User: The target is a bacterial DUF2442 domain-containing protein.

Target sequence: MNSSAEQVETPRAVSVTSSDDELTVQFSDGRTISVPLSWYPRLEHATSEERRDWELIAHGTGIHWPAVDEDISVDSLLRGLPSNESQASLRRWLAGRER

Starting minibinder: QAIHNGYVVVLAEGYDAERVKFALIRASEREMRERGEGERLRLDYETDNARGRATFAIAAEFAYLIPVIRATASELDYDSDVVDGVLVARPRPR

Structure prediction before any mutation:
């Protein structure tokens, strides 16, 4: 009777907040997940202002920060997966910031 | 995985695969919005995180996204190839 209505879609992100140490994401299913900022080096290098400038992509299945060109999927947050950005990619990005 | 009526984009052998995947998705969404089709976006996303492999599928009606995806991958230092509806992108050697 309830079979297909009970199949759970991956929830979508609703909102994002951060501190100096943690990234916190609220989801459409009512869950809130906090992860260490150090899992996402671009966000860790970002200013608070840059971290606040986020947008939802792919109908809320991804989160994008334009100021640091970072993307995090809802699936990876739910699975507890940190950034898999290579050191070469991170170094190129850091060089482009000219800091 | 096989797409009979579209394309599968595969990011092979990359620890950056998820970032590159979403960069390609953002470029696709931007192109669709510029064409007035942003509300019709239907990209199925999957991540095979065993070794940093990511995939997403594109319906055949959105085949115009393939050149955009290839150009964006190239800007991110990924080479790409399309064979039988599968776009494979892999990082260029440094």

All structures and binding outcomes here are predictions, with no measurements behind them.

Is D16N/F22T in the binder expected to enhance or reduce affinity?

Expert: It is expected to reduce it. The binder's loop residue D16 rests against target E85 and hydrogen-bonds to the S86 backbone, while F22, in helix 1, covers target I57, G62, D71 and S73. The variant cannot be placed reliably. Losing the broad aromatic ring may matter, but either substitution could be responsible.

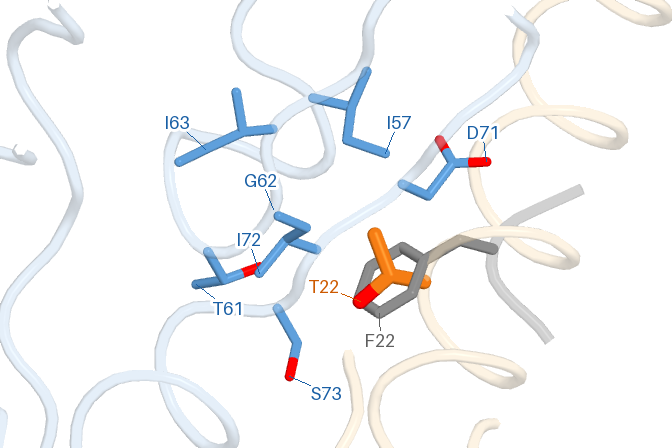
F22T, with the old side chain in gray, the new one in orange, and target residues including I57, G62, D71 and S73 in blue. The close-ups each come from a single predicted structure, whose polar contacts are dashed; the text follows the consensus of the predictions, so the two can differ.

User: In which direction does R19N shift affinity?

Expert: Downward, the prediction says. R19, in helix 1, forms a salt bridge with target E85 despite lying against the target's positively charged R42. Asparagine is probably too short and neutral to replace it, though no dependable pose shows its contacts.

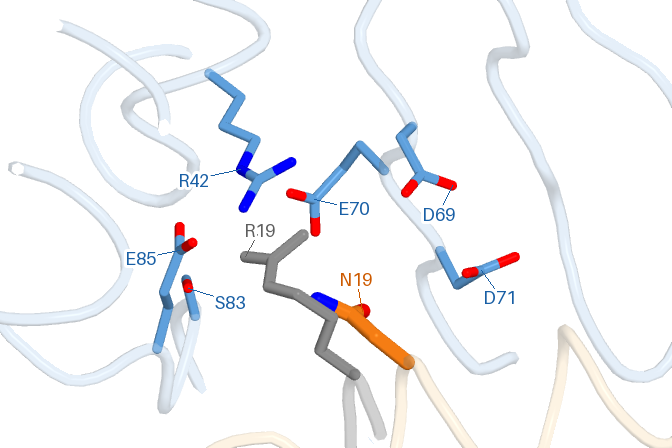
R19N beside target R42, D69, E70 and E85.

User: Does R19K/F22H make the association less stable?

Expert: Yes, the modelled association is less stable, and its geometry is uncertain. Lysine keeps the charge that pairs with target E85 but has fewer hydrogen-bond donors, and histidine offers target I57 a smaller, more polar ring. Their effects cannot be separated.

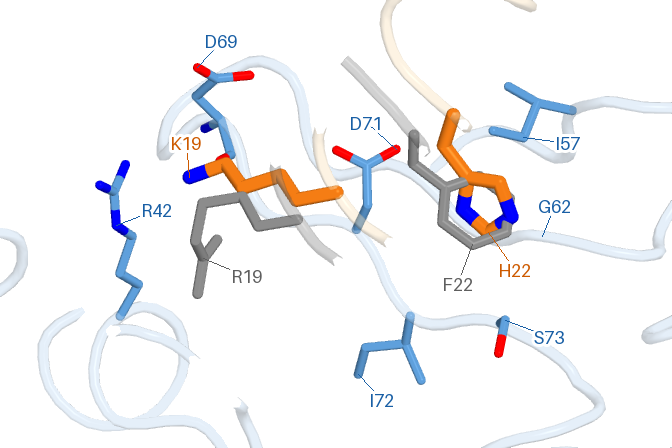
R19K/F22H near target R42, I57, D71 and S73.

User: Does A17H reduce binding?

Expert: No, predicted binding holds. A17, in helix 1, has no consistent partner, whereas histidine touches and hydrogen-bonds to target N84. Meanwhile, binder Y45 loses contact with target A58, perhaps offsetting the gain. The starting design remains the running best.

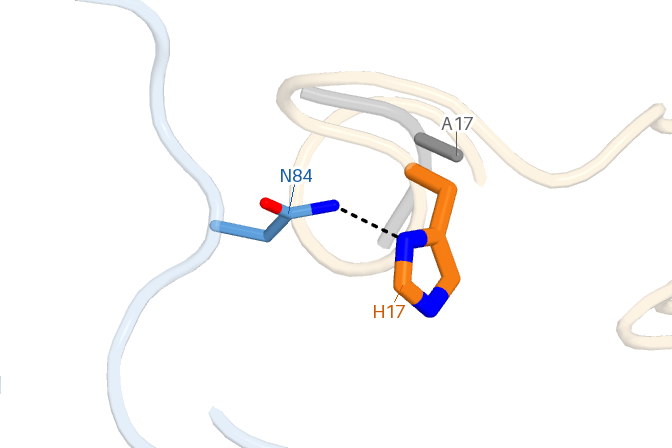
A17H with target N84.

User: Summarise the binding consequence of R26V.

Expert: Reduced binding is predicted. From helix 1, R26 lies against target I57 and H64, hydrogen-bonds to H64, and forms salt bridges with D69 and D71. Valine has neither the reach nor the charge for this, which may explain why no convincing complex emerges.

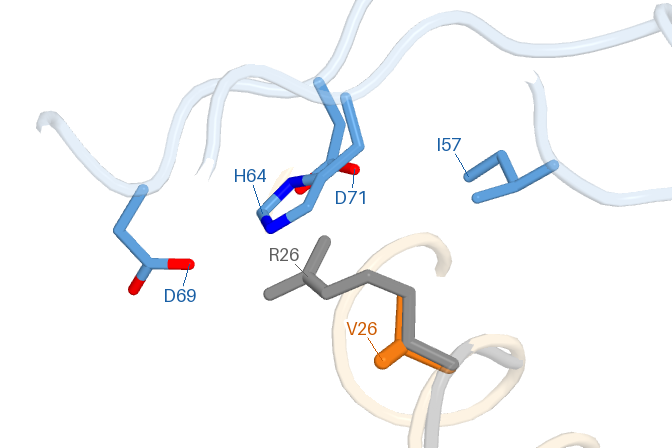
R26V overlaid on the earlier pose, with target I57, H64, D69 and D71.

User: Should D16E/R26M be affinity-enhancing or affinity-reducing?

Expert: It is expected to be reducing. Glutamate lengthens the acidic side chain next to target E85 and S86, while methionine removes the charge facing target D69 and D71. The new contacts are unresolved, and this pair alone cannot show which substitution is at fault.

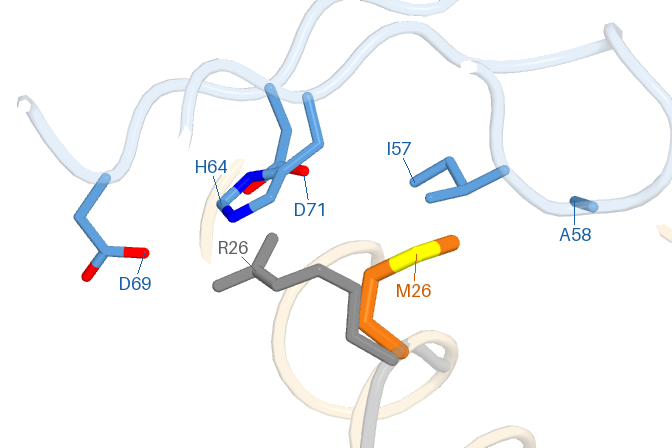
R26M overlaid on the earlier pose, with target I57, A58, H64, D69 and D71.

User: Which way does R26M alone move affinity?

Expert: Downward; computed affinity drops even with D16 intact. There is again no trustworthy pose. Methionine could mimic arginine's hydrocarbon stem against target I57, so the result suggests that the charged, hydrogen-bonding tip is needed.

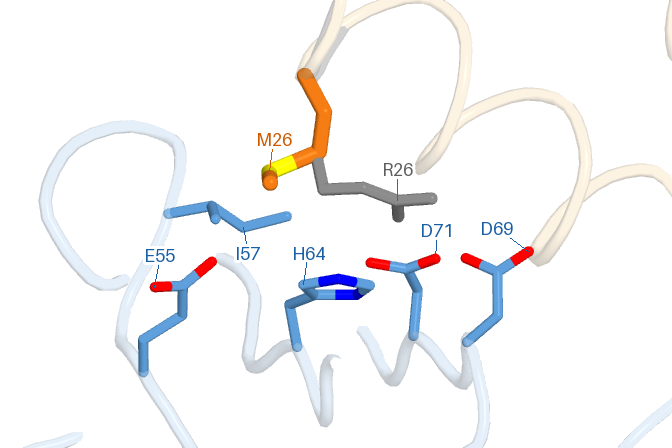
R26M overlaid on the earlier pose, with target E55, I57, H64, D69 and D71.

User: Does D77W destabilise the association?

Expert: No, predicted stability is about the same. The binder's loop residue D77 forms a salt bridge with target R92, whereas tryptophan finds no lasting contact. That bridge appears dispensable, but the substitution is not kept.

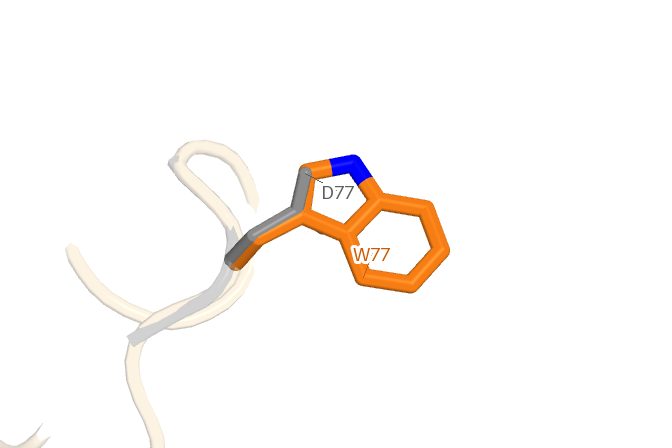
D77W with the earlier binder overlaid on the variant's pose and no target residue near enough to draw.

User: Does R19P weaken binding?

Expert: Yes, it is predicted to. Proline cannot supply the salt bridge to target E85 and may also distort helix 1. Both explanations are inferences, since the variant has no well-defined placement.

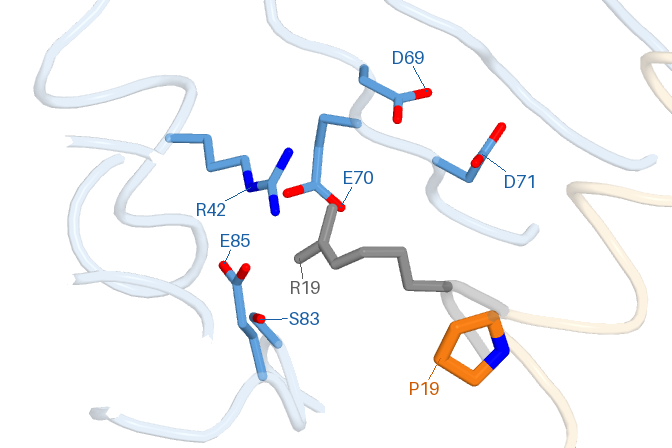
R19P near target R42, D69, E70 and E85.

User: Sum up what L41A does to binding.

Expert: Modelled binding is unaltered. This loop position hydrogen-bonds to target H59 through its own backbone, and alanine does the same, so the leucine side chain seems to add little. The starting design is still the running best.

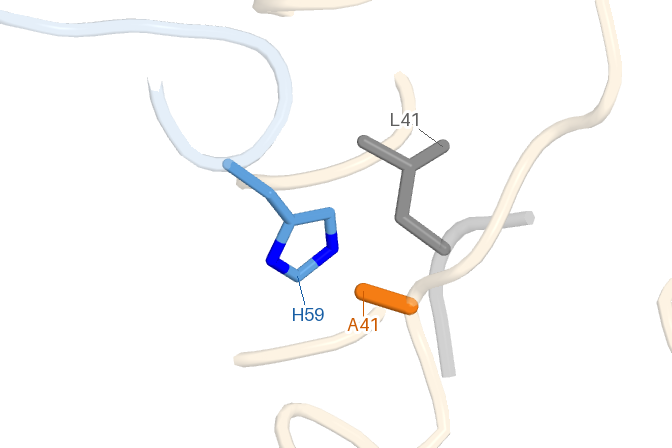
L41A with target H59.

User: Is Y15E expected to enhance or reduce affinity?

Expert: It is expected to enhance it, and becomes the running best. The loop residue Y15 touches target N84 and bonds to it through the binder backbone; glutamate sits against target S86 instead. The binder shifts, bringing its E29 against target I57. With no salt bridge from the glutamate, the benefit may come from this repositioning.

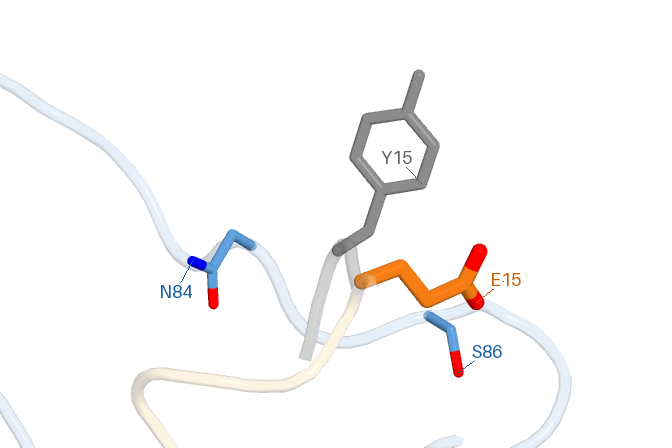
Y15E with target N84 and S86.

User: Predict the direction in which adding Y7R/L43I shifts affinity.

Expert: Upward; predicted affinity rises, and both substitutions join Y15E in the running best. Position 7, in strand 1, has no regular target contact before or after. In a loop, L43 only grazes target A58, while the beta-branched isoleucine settles against it. The pose adjusts: binder R42 meets target H59, and binder R19 loses its packing against target E85. The contacts point toward L43I, but neither substitution is assessed alone.

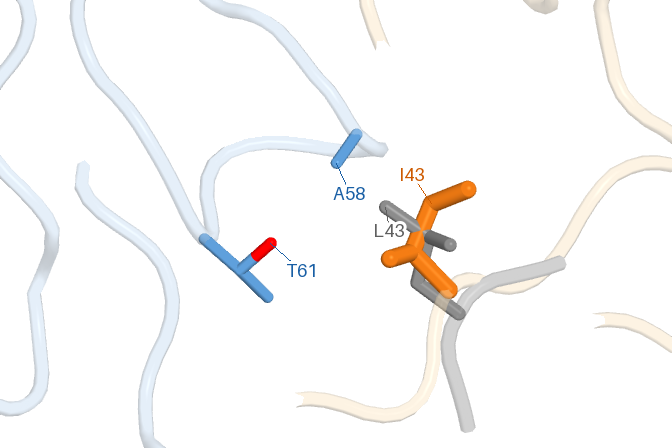
L43I with target A58 and T61.

User: Does R19H/E29R make the complex less stable?

Expert: Yes, far less stable in the prediction. In the running best, R19 forms salt bridges with target E70 and E85 and hydrogen-bonds to the D69 backbone. E29, also in helix 1, touches target I57 and A58 and bonds to the A58 backbone. The variant docks differently, with histidine against target L81 and the new arginine against target H64, paired with D71. These contacts apparently cannot replace the original network, though each substitution's share is unknown.

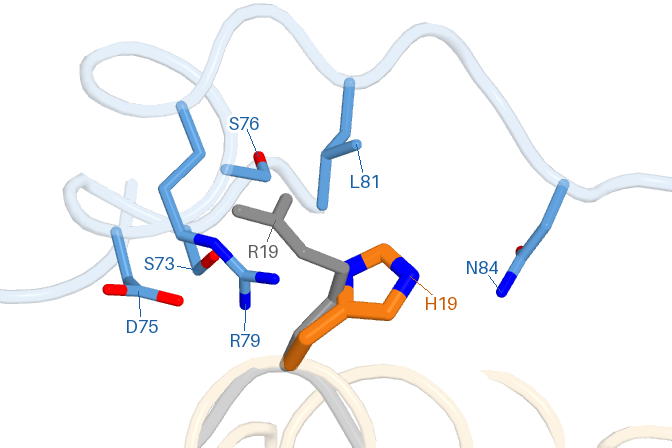
R19H with the earlier binder overlaid on the variant's pose, near target S76, L81 and N84.

User: Does E39I reduce binding to the target?

Expert: Yes, computed binding falls sharply. The loop residue E39 only brushes target H59, whereas isoleucine presses against it and adds a hydrogen bond from its backbone. However, binder L41 and R42 both lose their contacts with H59. The loop may be trading away a better grip, although this hardly explains the size of the drop.

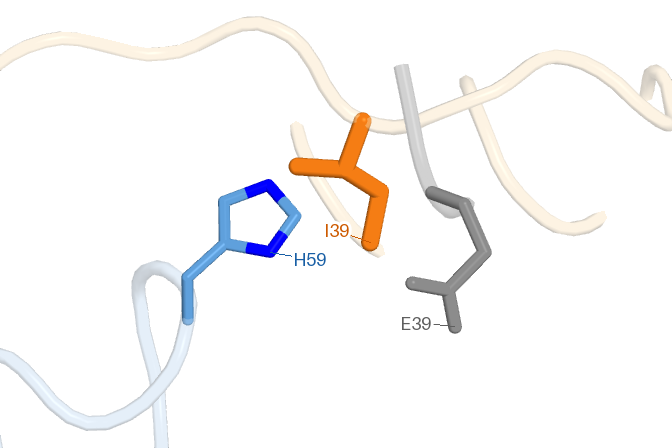
E39I with target H59.

User: Summarise the effect of I25K on binding.

Expert: Greatly reduced binding is predicted. I25, in helix 1, makes only glancing contact with target A58, and the variant cannot be positioned with confidence, so contacts do not explain the loss. Possibly isoleucine supports the helix in a spot that tolerates charge poorly.

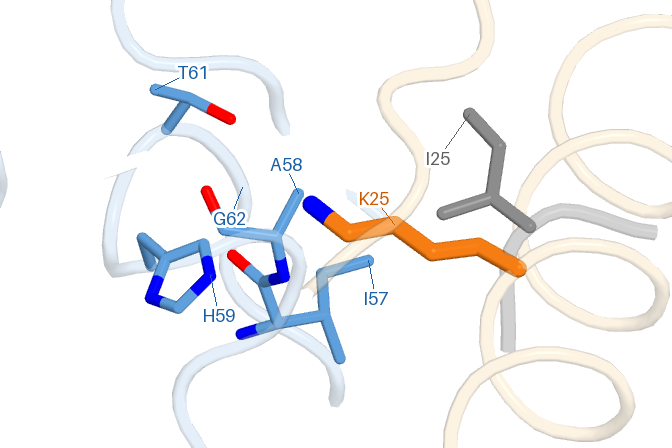
I25K overlaid on the earlier pose, with target I57, A58 and H59.

User: Would N49R be affinity-enhancing or affinity-reducing?

Expert: It is expected to be strongly enhancing, and is carried into the running best. The loop residue N49 scarcely reaches target N84. Arginine lies along target L81 and N84 and hydrogen-bonds to the P82 backbone, so its length and donor groups seem to suit this target loop. Binder D16 also gains hydrogen bonds to target S86, and binder R19 regains packing against target E85, while binder I43 loses its contact with target A58.

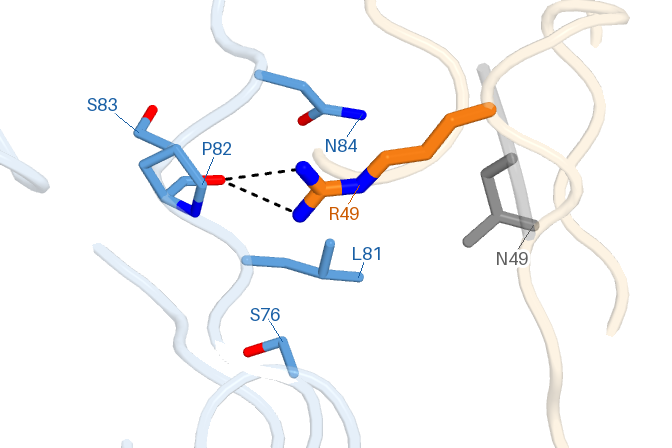
N49R with target L81, P82 and N84.

User: In which direction does R26N move affinity?

Expert: Steeply downward, by prediction. Arginine's contacts with target I57, H64, D69 and D71 disappear, and the binder adopts another pose in which asparagine just skims target S73. As with valine and methionine, a neutral side chain seems unable to anchor this acidic patch.

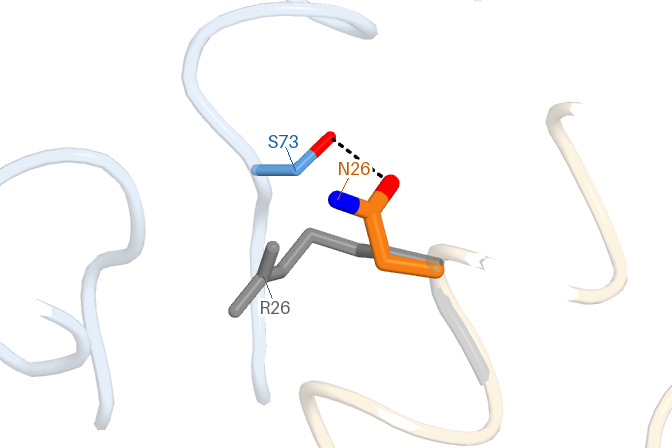
R26N with the earlier binder overlaid on the variant's pose, near target S73.

User: Which design is best overall, and what does this target want from a binder?

Expert: The best carries Y7R/Y15E/L43I/N49R. Its interface is modelled with confidence, and it is predicted to bind far better than the start.

Final sequence: QAIHNGRVVVLAEGEDAERVKFALIRASEREMRERGEGERLRIDYETDRARGRATFAIAAEFAYLIPVIRATASELDYDSDVVDGVLVARPRPR

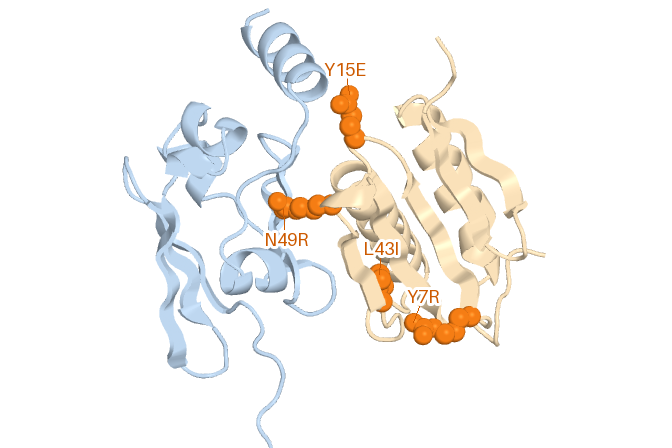
The whole final complex, with the target in pale blue, the binder in pale orange, and side chains that differ from the start as orange spheres.

The predictions favor arginines at binder positions 19 and 26, the first pairing with target E70 and E85, the second with target D69 and D71. Between them, binder F22 lays an aromatic ring against target I57, D71 and S73, although its importance is never isolated. Binder I25 is preferred over lysine.

Around that helix, they favor a long hydrogen-bond donor, arginine, at position 49 to reach target L81, P82 and N84. They also favor glutamate over tyrosine at 15, and R7 and I43 as a pair. Binder D16, E18, E29 and Y45 add hydrogen bonds to target S86, N84, A58 and T61, respectively. Positions 17, 41 and 77 each tolerate the substitution tried.

They disfavor short or neutral replacements for R19 and R26, and isoleucine at 39, where a new contact with target H59 comes at the expense of those made by its neighbours.